# Tuning an antibody against a regulator of nucleoside diphosphate kinase

The target was the regulator of nucleoside diphosphate kinase from Rubripirellula obstinata, possibly just one domain of it. The site spanned strands, loops and helical segments, mixing exposed leucines with polar and charged side chains.

Target sequence: MLPDIITMNSTIELIDLDRDESETLTLVYPDEASSAEGKLSILSPLGSELLGRRVGESVTLHLLQRETRKRVQKVAFQPERVGAFNL

Starting antibody variable domains: VH: QVQLQESGPGLVKPSETLSLTCTVSGGSIEKSFWSWIRQPPGKGLEWIGYILAFVITEYNPSLKSRVTISVDTAKNQFSLNLNSVTAADTAVYYCARITNGSENESEPGPVIDVWGQGTPVTVSS VL: DIVMTQSPLSLPVTPGEPASMSCRSSQSLVNNNGYNLLDWYLQKPGQSPQLLIYLASNRFSGVSDRFSGSGSGTNFTLKISRVEAEDVGVYYCMQLLQIPYTFGPGTKVDIK

In silico complex, binder last:
């Protein structure tokens, strides 16, 4: 496993580069998406840009005539990924 | 066609939390910006904030310390929580959709193209 | 914050006559792509607002061609070529250039 690369079910810390605010999200398939649980669909604008990115990389989205810039600060180790990898 | 309907209590006591829900029908909640706007009795409109699920939330700085907007994708709803309310928070609350313009336009521009009917909220002891 | 002002605040009109109202912003509403991020909304009595004009001059789908918007930068105008009784209400301009989004105080249009 490449622990600094975003894969499905990765938990990701992002920093908004314009506002200097951070958030934590988990990248999931669309049927698992949940705003209340911080689960981001792979099909969303941000989710589709994040898959395969690594710590230190940035993504830029153009939304409502504004640029939204986010940097991957951390990719957290997923327990189910560890279990599948070690089993 | 997308339709929006606000729901929640019409009366809230001072210092408590105002909680409203907007039910979205005829469209997917994940693909648009969802907003709350309010209008005090006999006064103009005040933008509260918006959310694009899992991408960005923006709030009016005048309310940012007290407000939360969130999305429930399973129920196709989004919500408003406003903490520590006072009489100044008495208003009609609208949920609304912000988009980058209609499908027939080559020029993207932010618009509020769908509004709910509005729900009056009174803050009173 | 971008302050929006509207004039007049009250506009009595006669059916069949033209009407005009203005909106001003405390700074330019032109974005990096040259668009004027200004909308016009009508709130009829007892109703929620409805979109009339976006990007300063584009008529929203289903809006009568009696409505037209013009202007650029900090000065904008909404015109009604021939007022009808259904046009009564409060007209708001709104800037969408920067957070917080802000509305003008409204121009109340009434039949005299």
């Amino acid at each position: 496993m490449l622990p600094d690369i975003i894969t499905m079910n990765s938990t990701i810390e992002l920093i908004d580069l314009d506002r200097d605010e951070s958030e934590t999200l988990t990248l999931v398939y669309p049927d698992e998406a949940s705003s209340a649980e911080g689960k981001l669909s792979i099909l969303s604008p941000l989710g589709s840009e994040l898959l395969g990115r690594r710590v230190g990389e940035s993504v830029t989205l153009h939304l409502l005539q504004r640029e939204t810039r986010k940097r991957v600060q951390k990719v957290a180790f997923q327990p189910e990924r560890v279990g599948a990898f070690n089993l | 066609q997308v339709q929006l309907q606000e729901s929640g209590p019409g009366l809230v006591k001072p210092s408590e939390t105002l909680s409203l829900t907007c039910t979205v029908s005829g469209g997917s909640i994940e693909k648009s910006f969802w907003s709350w706007i309010r209008q005090p009795p006999g006064k103009g409109l005040e933008w509260i904030g918006y959310i694009l699920a899992f991408v960005i939330t923006e709030y009016n700085p005048s309310l940012k310390s007290r407000v939360t907007i969130s999305v429930d994708t399973a129920k196709n709803q989004f919500s408003l929580n406003l903490n520590s309310v006072t009489a100044a928070d008495t208003a009609v609350y609208y949920c609304a959709r912000i988009t980058n313009g209609s499908e027939n336009e080559s020029e993207p521009g932010p618009v509020i193209d769908v509004w709910g009917q509005g729900t009056p909220v009174t803050v009173s002891s | 914050d971008i302050v929006m002002t509207q004039s007049p605040l009250s506009l009595p009109v006669t059916p069949g006559e033209p009407a005009s109202m203005s909106c001003r912003s405390s700074q330019s509403l032109v974005n990096n792509n040259g668009y004027n991020l200004l909308d016009w909304y009508l709130q009829k009595p007892g109703q929620s607002p409805q979109l009339l004009i976006y990007l300063a001059s584009n008529r929203f789908s289903g809006v009568s061609d009696r409505f037209s918007g013009s202007g650029s930068g900090t000065n904008f105008t909404l015109k009604i070529s021939r007022v009808e009784a259904e046009d009564v209400g409060v007209y708001y301009c709104m800037q969408l250039l920067q957070i917080p989004y802000t509305f003008g105080p409204g121009t109340k249009v009434d039949i005299k």

Antibody residues are marked HC (heavy chain) or LC (light chain) and numbered sequentially along each chain; unmarked residues belong to the target. All structures and binding changes came from computer prediction, with nothing measured at the bench. Each mutant was built from and compared with the reference, the best design so far.

## HC phenylalanine 33 to tryptophan and phenylalanine 54 to glutamine

These aromatics, in CDR-H1 and CDR-H2, had no assignable contacts because the starting antibody lacked a reliable pose. The mutant was a poorer predicted binder. It was equally hard to place, leaving no structural explanation.

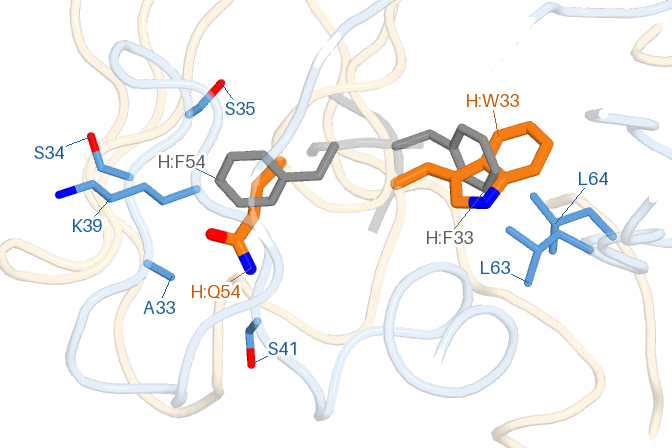
HC phenylalanine 33 to tryptophan and phenylalanine 54 to glutamine near Ser35, Lys39, Leu63 and Leu64, with old side chains gray, new ones orange and target residues blue. The close-ups each come from a single predicted structure, whose polar contacts are dashed; a bond that most other predictions lack is treated as absent in the text.

## HC alanine 53 to leucine and isoleucine 98 to valine

One substitution added bulk to CDR-H2 and the other trimmed CDR-H3, at positions with no known partners. Together they made a poorer predicted binder, again without a dependable pose.

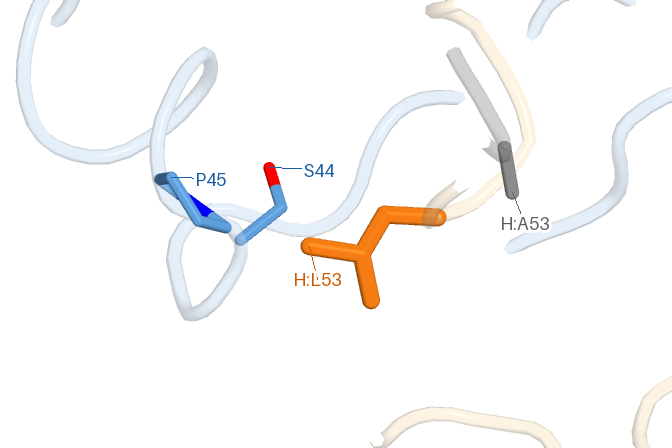
HC alanine 53 to leucine, with Ser44 and Pro45.

## HC asparagine 100 to leucine

This swapped a polar CDR-H3 residue, its contacts unknown, for a hydrophobic one. The result was a poorer predicted binder whose position stayed unresolved.

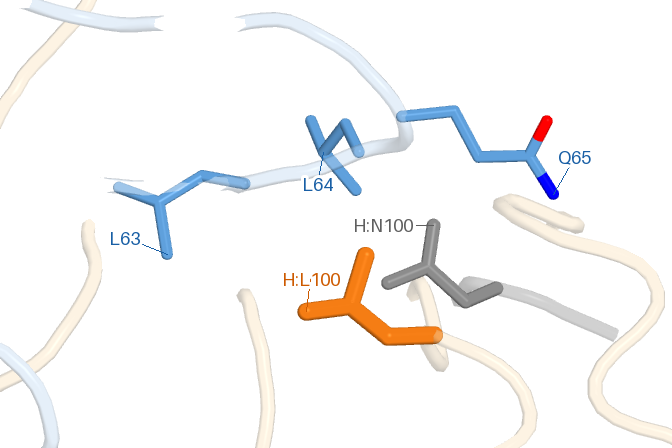
HC asparagine 100 to leucine, with Leu63, Leu64 and Gln65.

## HC threonine 57 to aspartate

Here a negative charge replaced a CDR-H2 threonine with no established partner. The mutant was a better predicted binder and became the reference. A defined pose emerged, with HC Asp57 forming a salt bridge and a backbone hydrogen bond to Arg19. Pairing with that exposed positive charge probably anchored the loop.

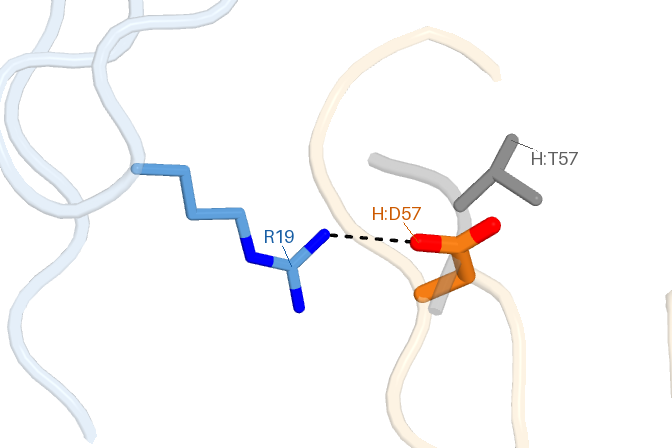
HC threonine 57 to aspartate, with Arg19.

## HC valine 55 to isoleucine

In CDR-H2, HC Val55 rested against Leu46, Leu61 and Thr68, and its backbone hydrogen-bonded to Lys70. Lengthening it gave a poorer predicted binder with no reliable pose. The spot may have been too snug for an extra carbon.

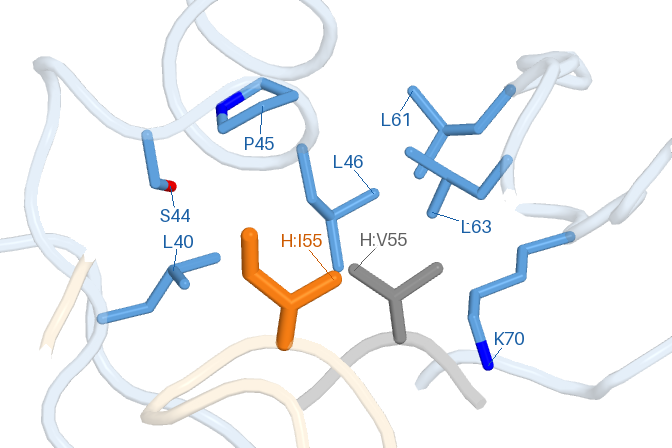
HC valine 55 to isoleucine, with Leu46, Leu61 and Lys70.

## HC aspartate 57 to glutamate and proline 110 to threonine

HC Asp57 held Arg19, while HC Pro110 in CDR-H3 lay against Leu64. This mutant was a poorer predicted binder, and its placement became uncertain. Glutamate kept the charge, so its longer reach, the loss of proline's rigid ring, or both could have been responsible.

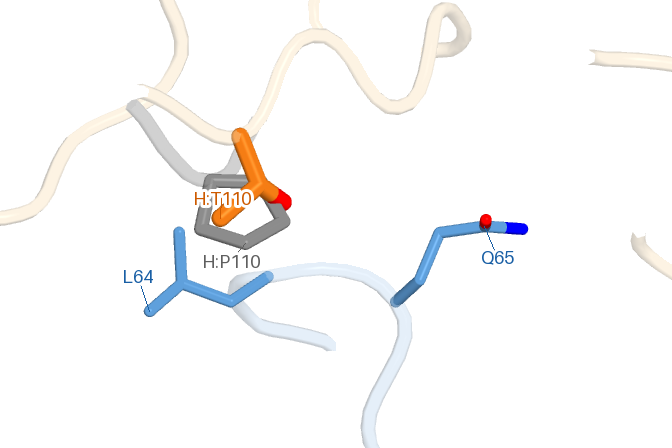
HC proline 110 to threonine, with Leu64 and Gln65.

## HC glutamate 58 to alanine and proline 110 to phenylalanine

HC Glu58 in CDR-H2 formed salt bridges with Arg19 and Arg66, and HC Pro110 touched Leu64. Replacing both produced a far poorer predicted binder that could not be placed with confidence. Losing the acid between the arginines was a plausible cause, though phenylalanine might also have disturbed CDR-H3.

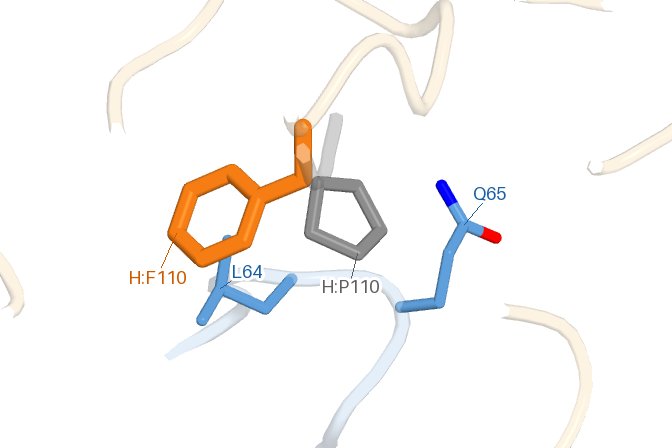
HC proline 110 to phenylalanine, overlaid on the reference pose, with Leu64 and Gln65.

## HC threonine 99 to valine and LC glutamine 98 to lysine

HC Thr99 in CDR-H3 only grazed Leu64, and LC Gln98 in CDR-L3 had no consistent partner. The mutant was a comparable predicted binder, so the reference stayed. Both new residues remained peripheral, and added contacts from HC Glu30 to Ser44 and HC Thr73 to Ala33 and Ser34 brought no clear benefit.

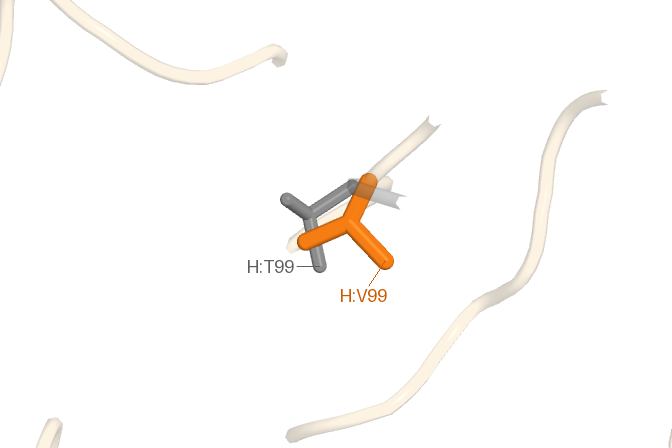
HC threonine 99 to valine, with no target residue near enough to draw.

## HC glutamate 30 to lysine

HC Glu30 in CDR-H1 brushed Ala33, Ser41, Ser44 and Pro45. Reversing its charge yielded a poorer predicted binder without a settled pose. Those faint contacts explained little, though repulsion from nearby Lys39 was possible.

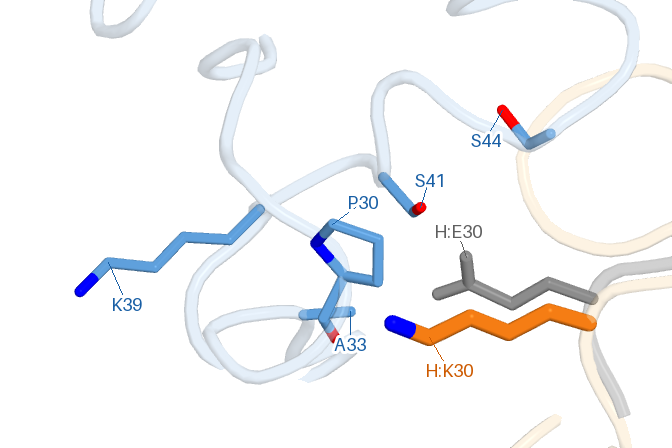
HC glutamate 30 to lysine, overlaid on the reference pose, with Ala33, Lys39, Ser41 and Ser44.

## HC isoleucine 98 to threonine and LC isoleucine 99 to leucine

HC Ile98 leaned on Leu64, whereas LC Ile99 in CDR-L3 made no lasting contact. The pair gave a better predicted binder, and both substitutions were carried forward. HC Thr98 still met Leu64, LC Leu99 reached Arg66, and HC Glu107 gained a backbone hydrogen bond to Gln65. Leucine's different branching may have suited the arginine's hydrocarbon stem, but neither substitution was tested alone.

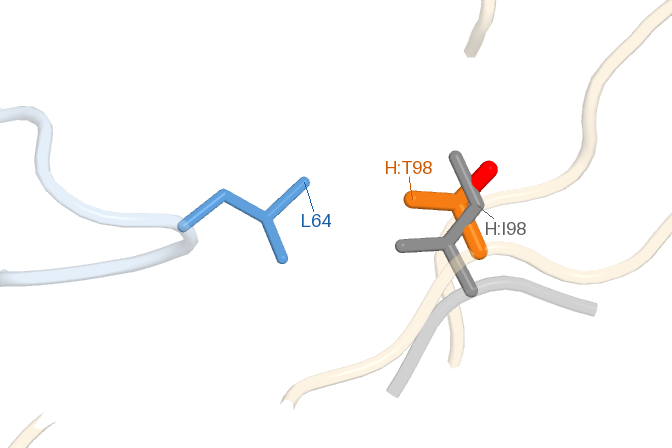
HC isoleucine 98 to threonine, with Leu64.

## HC aspartate 57 to tyrosine and glycine 109 to arginine

HC Asp57 was paired with Arg19, and HC Gly109 in CDR-H3 skimmed Gln65. The mutant was a poorer predicted binder. Tyrosine lay against Arg19 without the salt bridge or backbone hydrogen bond, and the new arginine found no steady partner. Contacts from HC Val55 to Thr68, HC Ile56 to Arg19 and HC Thr73 to Ser35 also vanished, suggesting a loosened grip around CDR-H2.

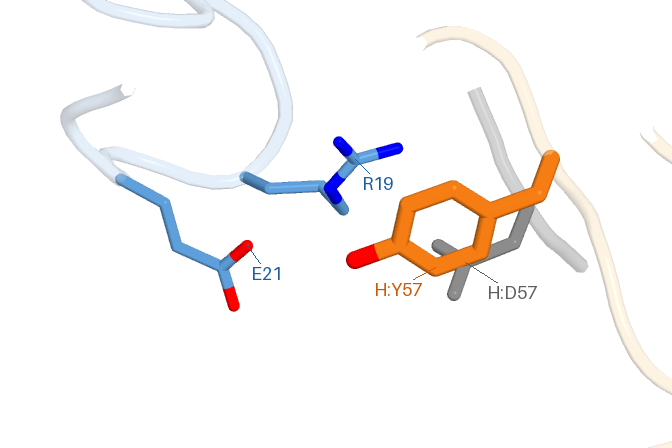
HC aspartate 57 to tyrosine, with Arg19 and Glu21.

## HC isoleucine 56 to glycine and LC asparagine 31 to aspartate

HC Ile56 in CDR-H2 pressed against Arg19, and LC Asn31 in CDR-L1 hydrogen-bonded to Gln65. Changing them left a much poorer predicted binder with no trustworthy pose. Glycine removed a packing surface and probably made the loop floppier, although the new charge may have contributed.

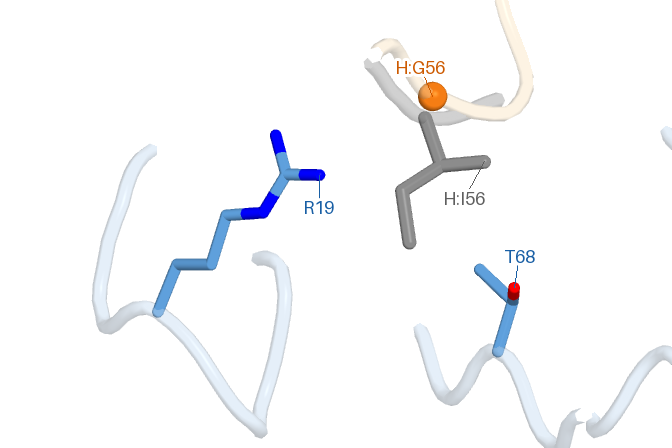
HC isoleucine 56 to glycine, with Arg19 and Thr68.

## HC glutamate 30 to tryptophan

HC Glu30 now made glancing contact with Ala33, Lys39, Ser41, Ser44 and Pro45. The mutant was neither a better nor a poorer predicted binder and was not kept. Tryptophan nestled against Ala33, Leu40 and Ser44, while Gln65 traded its hydrogen bond with HC Glu107 for one with LC Asn33. This edge apparently accepted bulk without rewarding it.

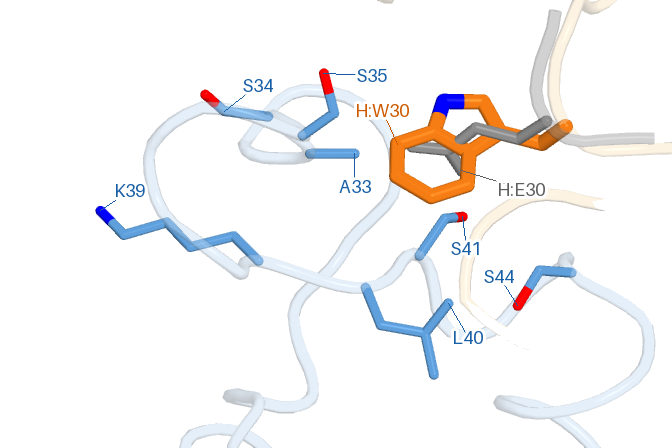
HC glutamate 30 to tryptophan, with Ala33, Leu40 and Ser44.

## LC leucine 37 to isoleucine and leucine 97 to tyrosine

LC Leu37 in CDR-L1 sat against Gln65, and LC Leu97 in CDR-L3 scarcely reached Arg66. An essentially equivalent predicted binder resulted, leaving the reference in place. Isoleucine preserved the packing, and tyrosine made no stable contact. Elsewhere, gains from HC Glu30 to Ser41 and HC Glu58 to Arg66 may have offset the lost bond from HC Glu107 to Gln65.

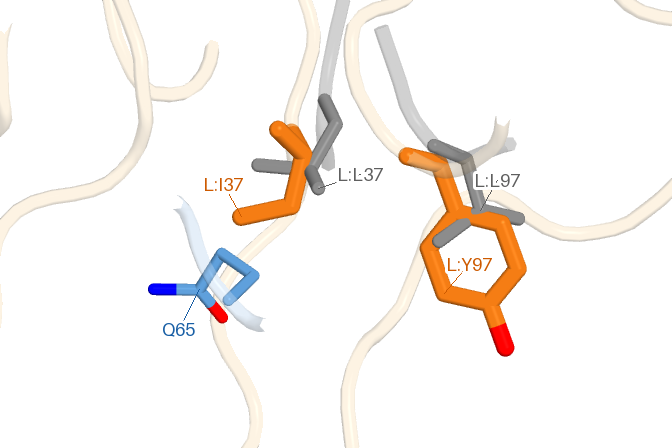
LC leucine 37 to isoleucine and leucine 97 to tyrosine, with Gln65.

## HC phenylalanine 33 to leucine and isoleucine 56 to glycine

HC Phe33 covered Leu63 and Leu64, while HC Ile56 supported Arg19. Shrinking both made a far poorer predicted binder, and the pose dissolved. Both mutants carrying this glycine had fared badly, casting suspicion on it, but losing the aromatic ring could also have mattered.

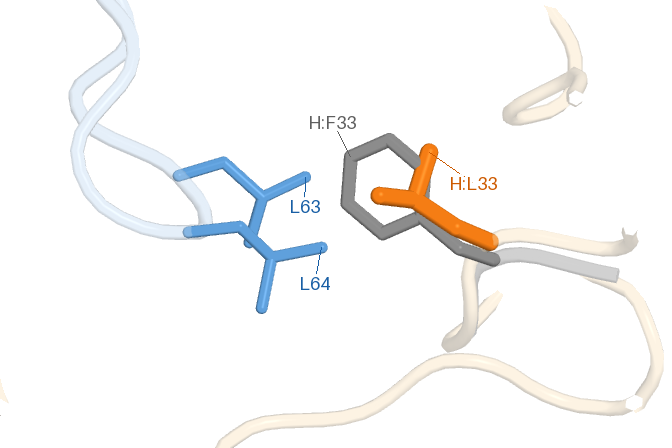
HC phenylalanine 33 to leucine, with Leu63 and Leu64.

## LC asparagine 31 to leucine and leucine 97 to tryptophan

LC Asn31 hydrogen-bonded to Gln65, and LC Leu97 lightly touched Arg66. The mutant was about as good a predicted binder as the reference, which was retained. The new leucine packed against Gln65, suggesting that the hydrogen bond was replaceable, and tryptophan never settled on the target.

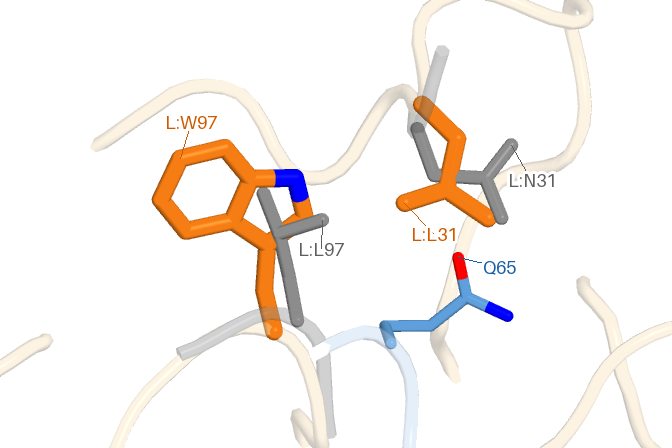
LC asparagine 31 to leucine and leucine 97 to tryptophan, with Gln65.

## HC alanine 53 to leucine and proline 108 to glycine

HC Ala53 had no regular partner, and HC Pro108 in CDR-H3 just reached Gln65. This mutant was a far better predicted binder and took over as the reference.

HC Leu53 packed against Ser35, which gained a hydrogen bond from HC Thr73. HC Gly108 and HC Glu105 made backbone hydrogen bonds to Gln65, replacing that of HC Glu107. Glycine offers flexibility and a backbone NH that proline lacks, which may have helped the loop fit. The credit could not be divided, and the same leucine had appeared earlier in a poorer mutant, with a different background and companion substitution.

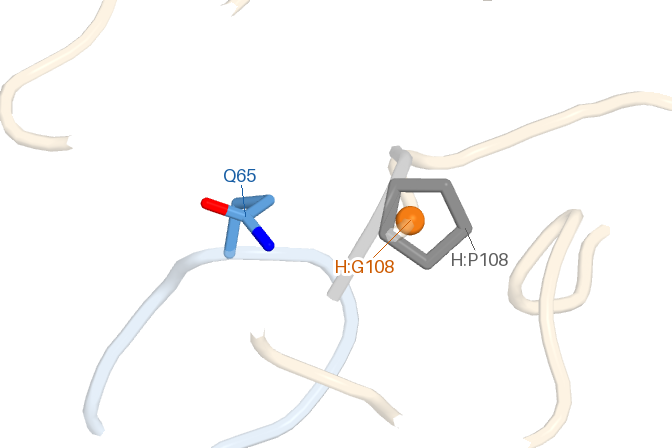
HC proline 108 to glycine, with Gln65.

## HC aspartate 57 to threonine

This substitution restored the starting residue where HC Asp57 engaged Arg19. The reversion was a much poorer predicted binder and had no reliable pose. Even with the other gains present, the interface appeared to depend on that aspartate.

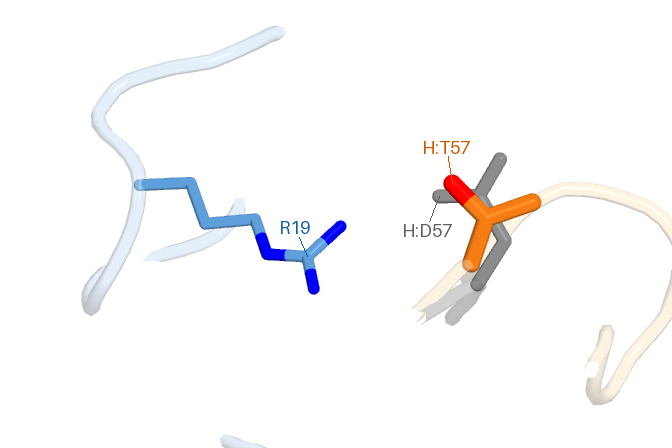
HC aspartate 57 to threonine, overlaid on the reference pose, with Arg19.

## What this target wanted

The best design combined HC Leu53, HC Asp57, HC Thr98, HC Gly108 and LC Leu99. It was a far better predicted binder than the start, with a confidently modelled interface.

Final sequences: VH: QVQLQESGPGLVKPSETLSLTCTVSGGSIEKSFWSWIRQPPGKGLEWIGYILLFVIDEYNPSLKSRVTISVDTAKNQFSLNLNSVTAADTAVYYCARTTNGSENESEGGPVIDVWGQGTPVTVSS VL: DIVMTQSPLSLPVTPGEPASMSCRSSQSLVNNNGYNLLDWYLQKPGQSPQLLIYLASNRFSGVSDRFSGSGSGTNFTLKISRVEAEDVGVYYCMQLLQLPYTFGPGTKVDIK

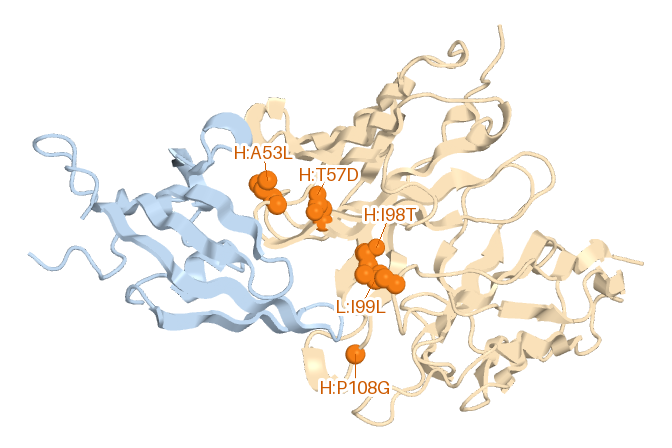
The final complex, with the target pale blue, the antibody pale orange and side chains that differ from the start as orange spheres.

Above all, the predictions favored a short acid facing Arg19: HC Asp57, flanked by HC Glu58 bridging Arg19 and Arg66. Hydrophobic CDR-H2 residues supplied packing, with HC Leu53 on Ser35, HC Phe54 across Leu25 and Gly38 to Leu40, compact HC Val55 on Leu46 and Thr68, and HC Ile56 on Arg19. Framework residues HC Val71 and HC Thr73 hydrogen-bonded to Ser35.

Around Leu64, the predictions favored the rings of HC Phe33, HC Tyr50 and HC Pro110 alongside small HC Thr98. Gln65 suited backbone hydrogen bonds from a CDR-H3 containing HC Gly108, while LC Leu99 lay against Arg66.

The predictions argued against threonine at HC 57, isoleucine at HC 55 and lysine at HC 30. With less certainty, since these came in pairs, they disfavored other replacements of HC Asp57, glycine at HC 56, and losing HC Phe33, HC Glu58 or HC Pro110. Large aromatics at HC 30 or LC 97 brought no evident predicted gain.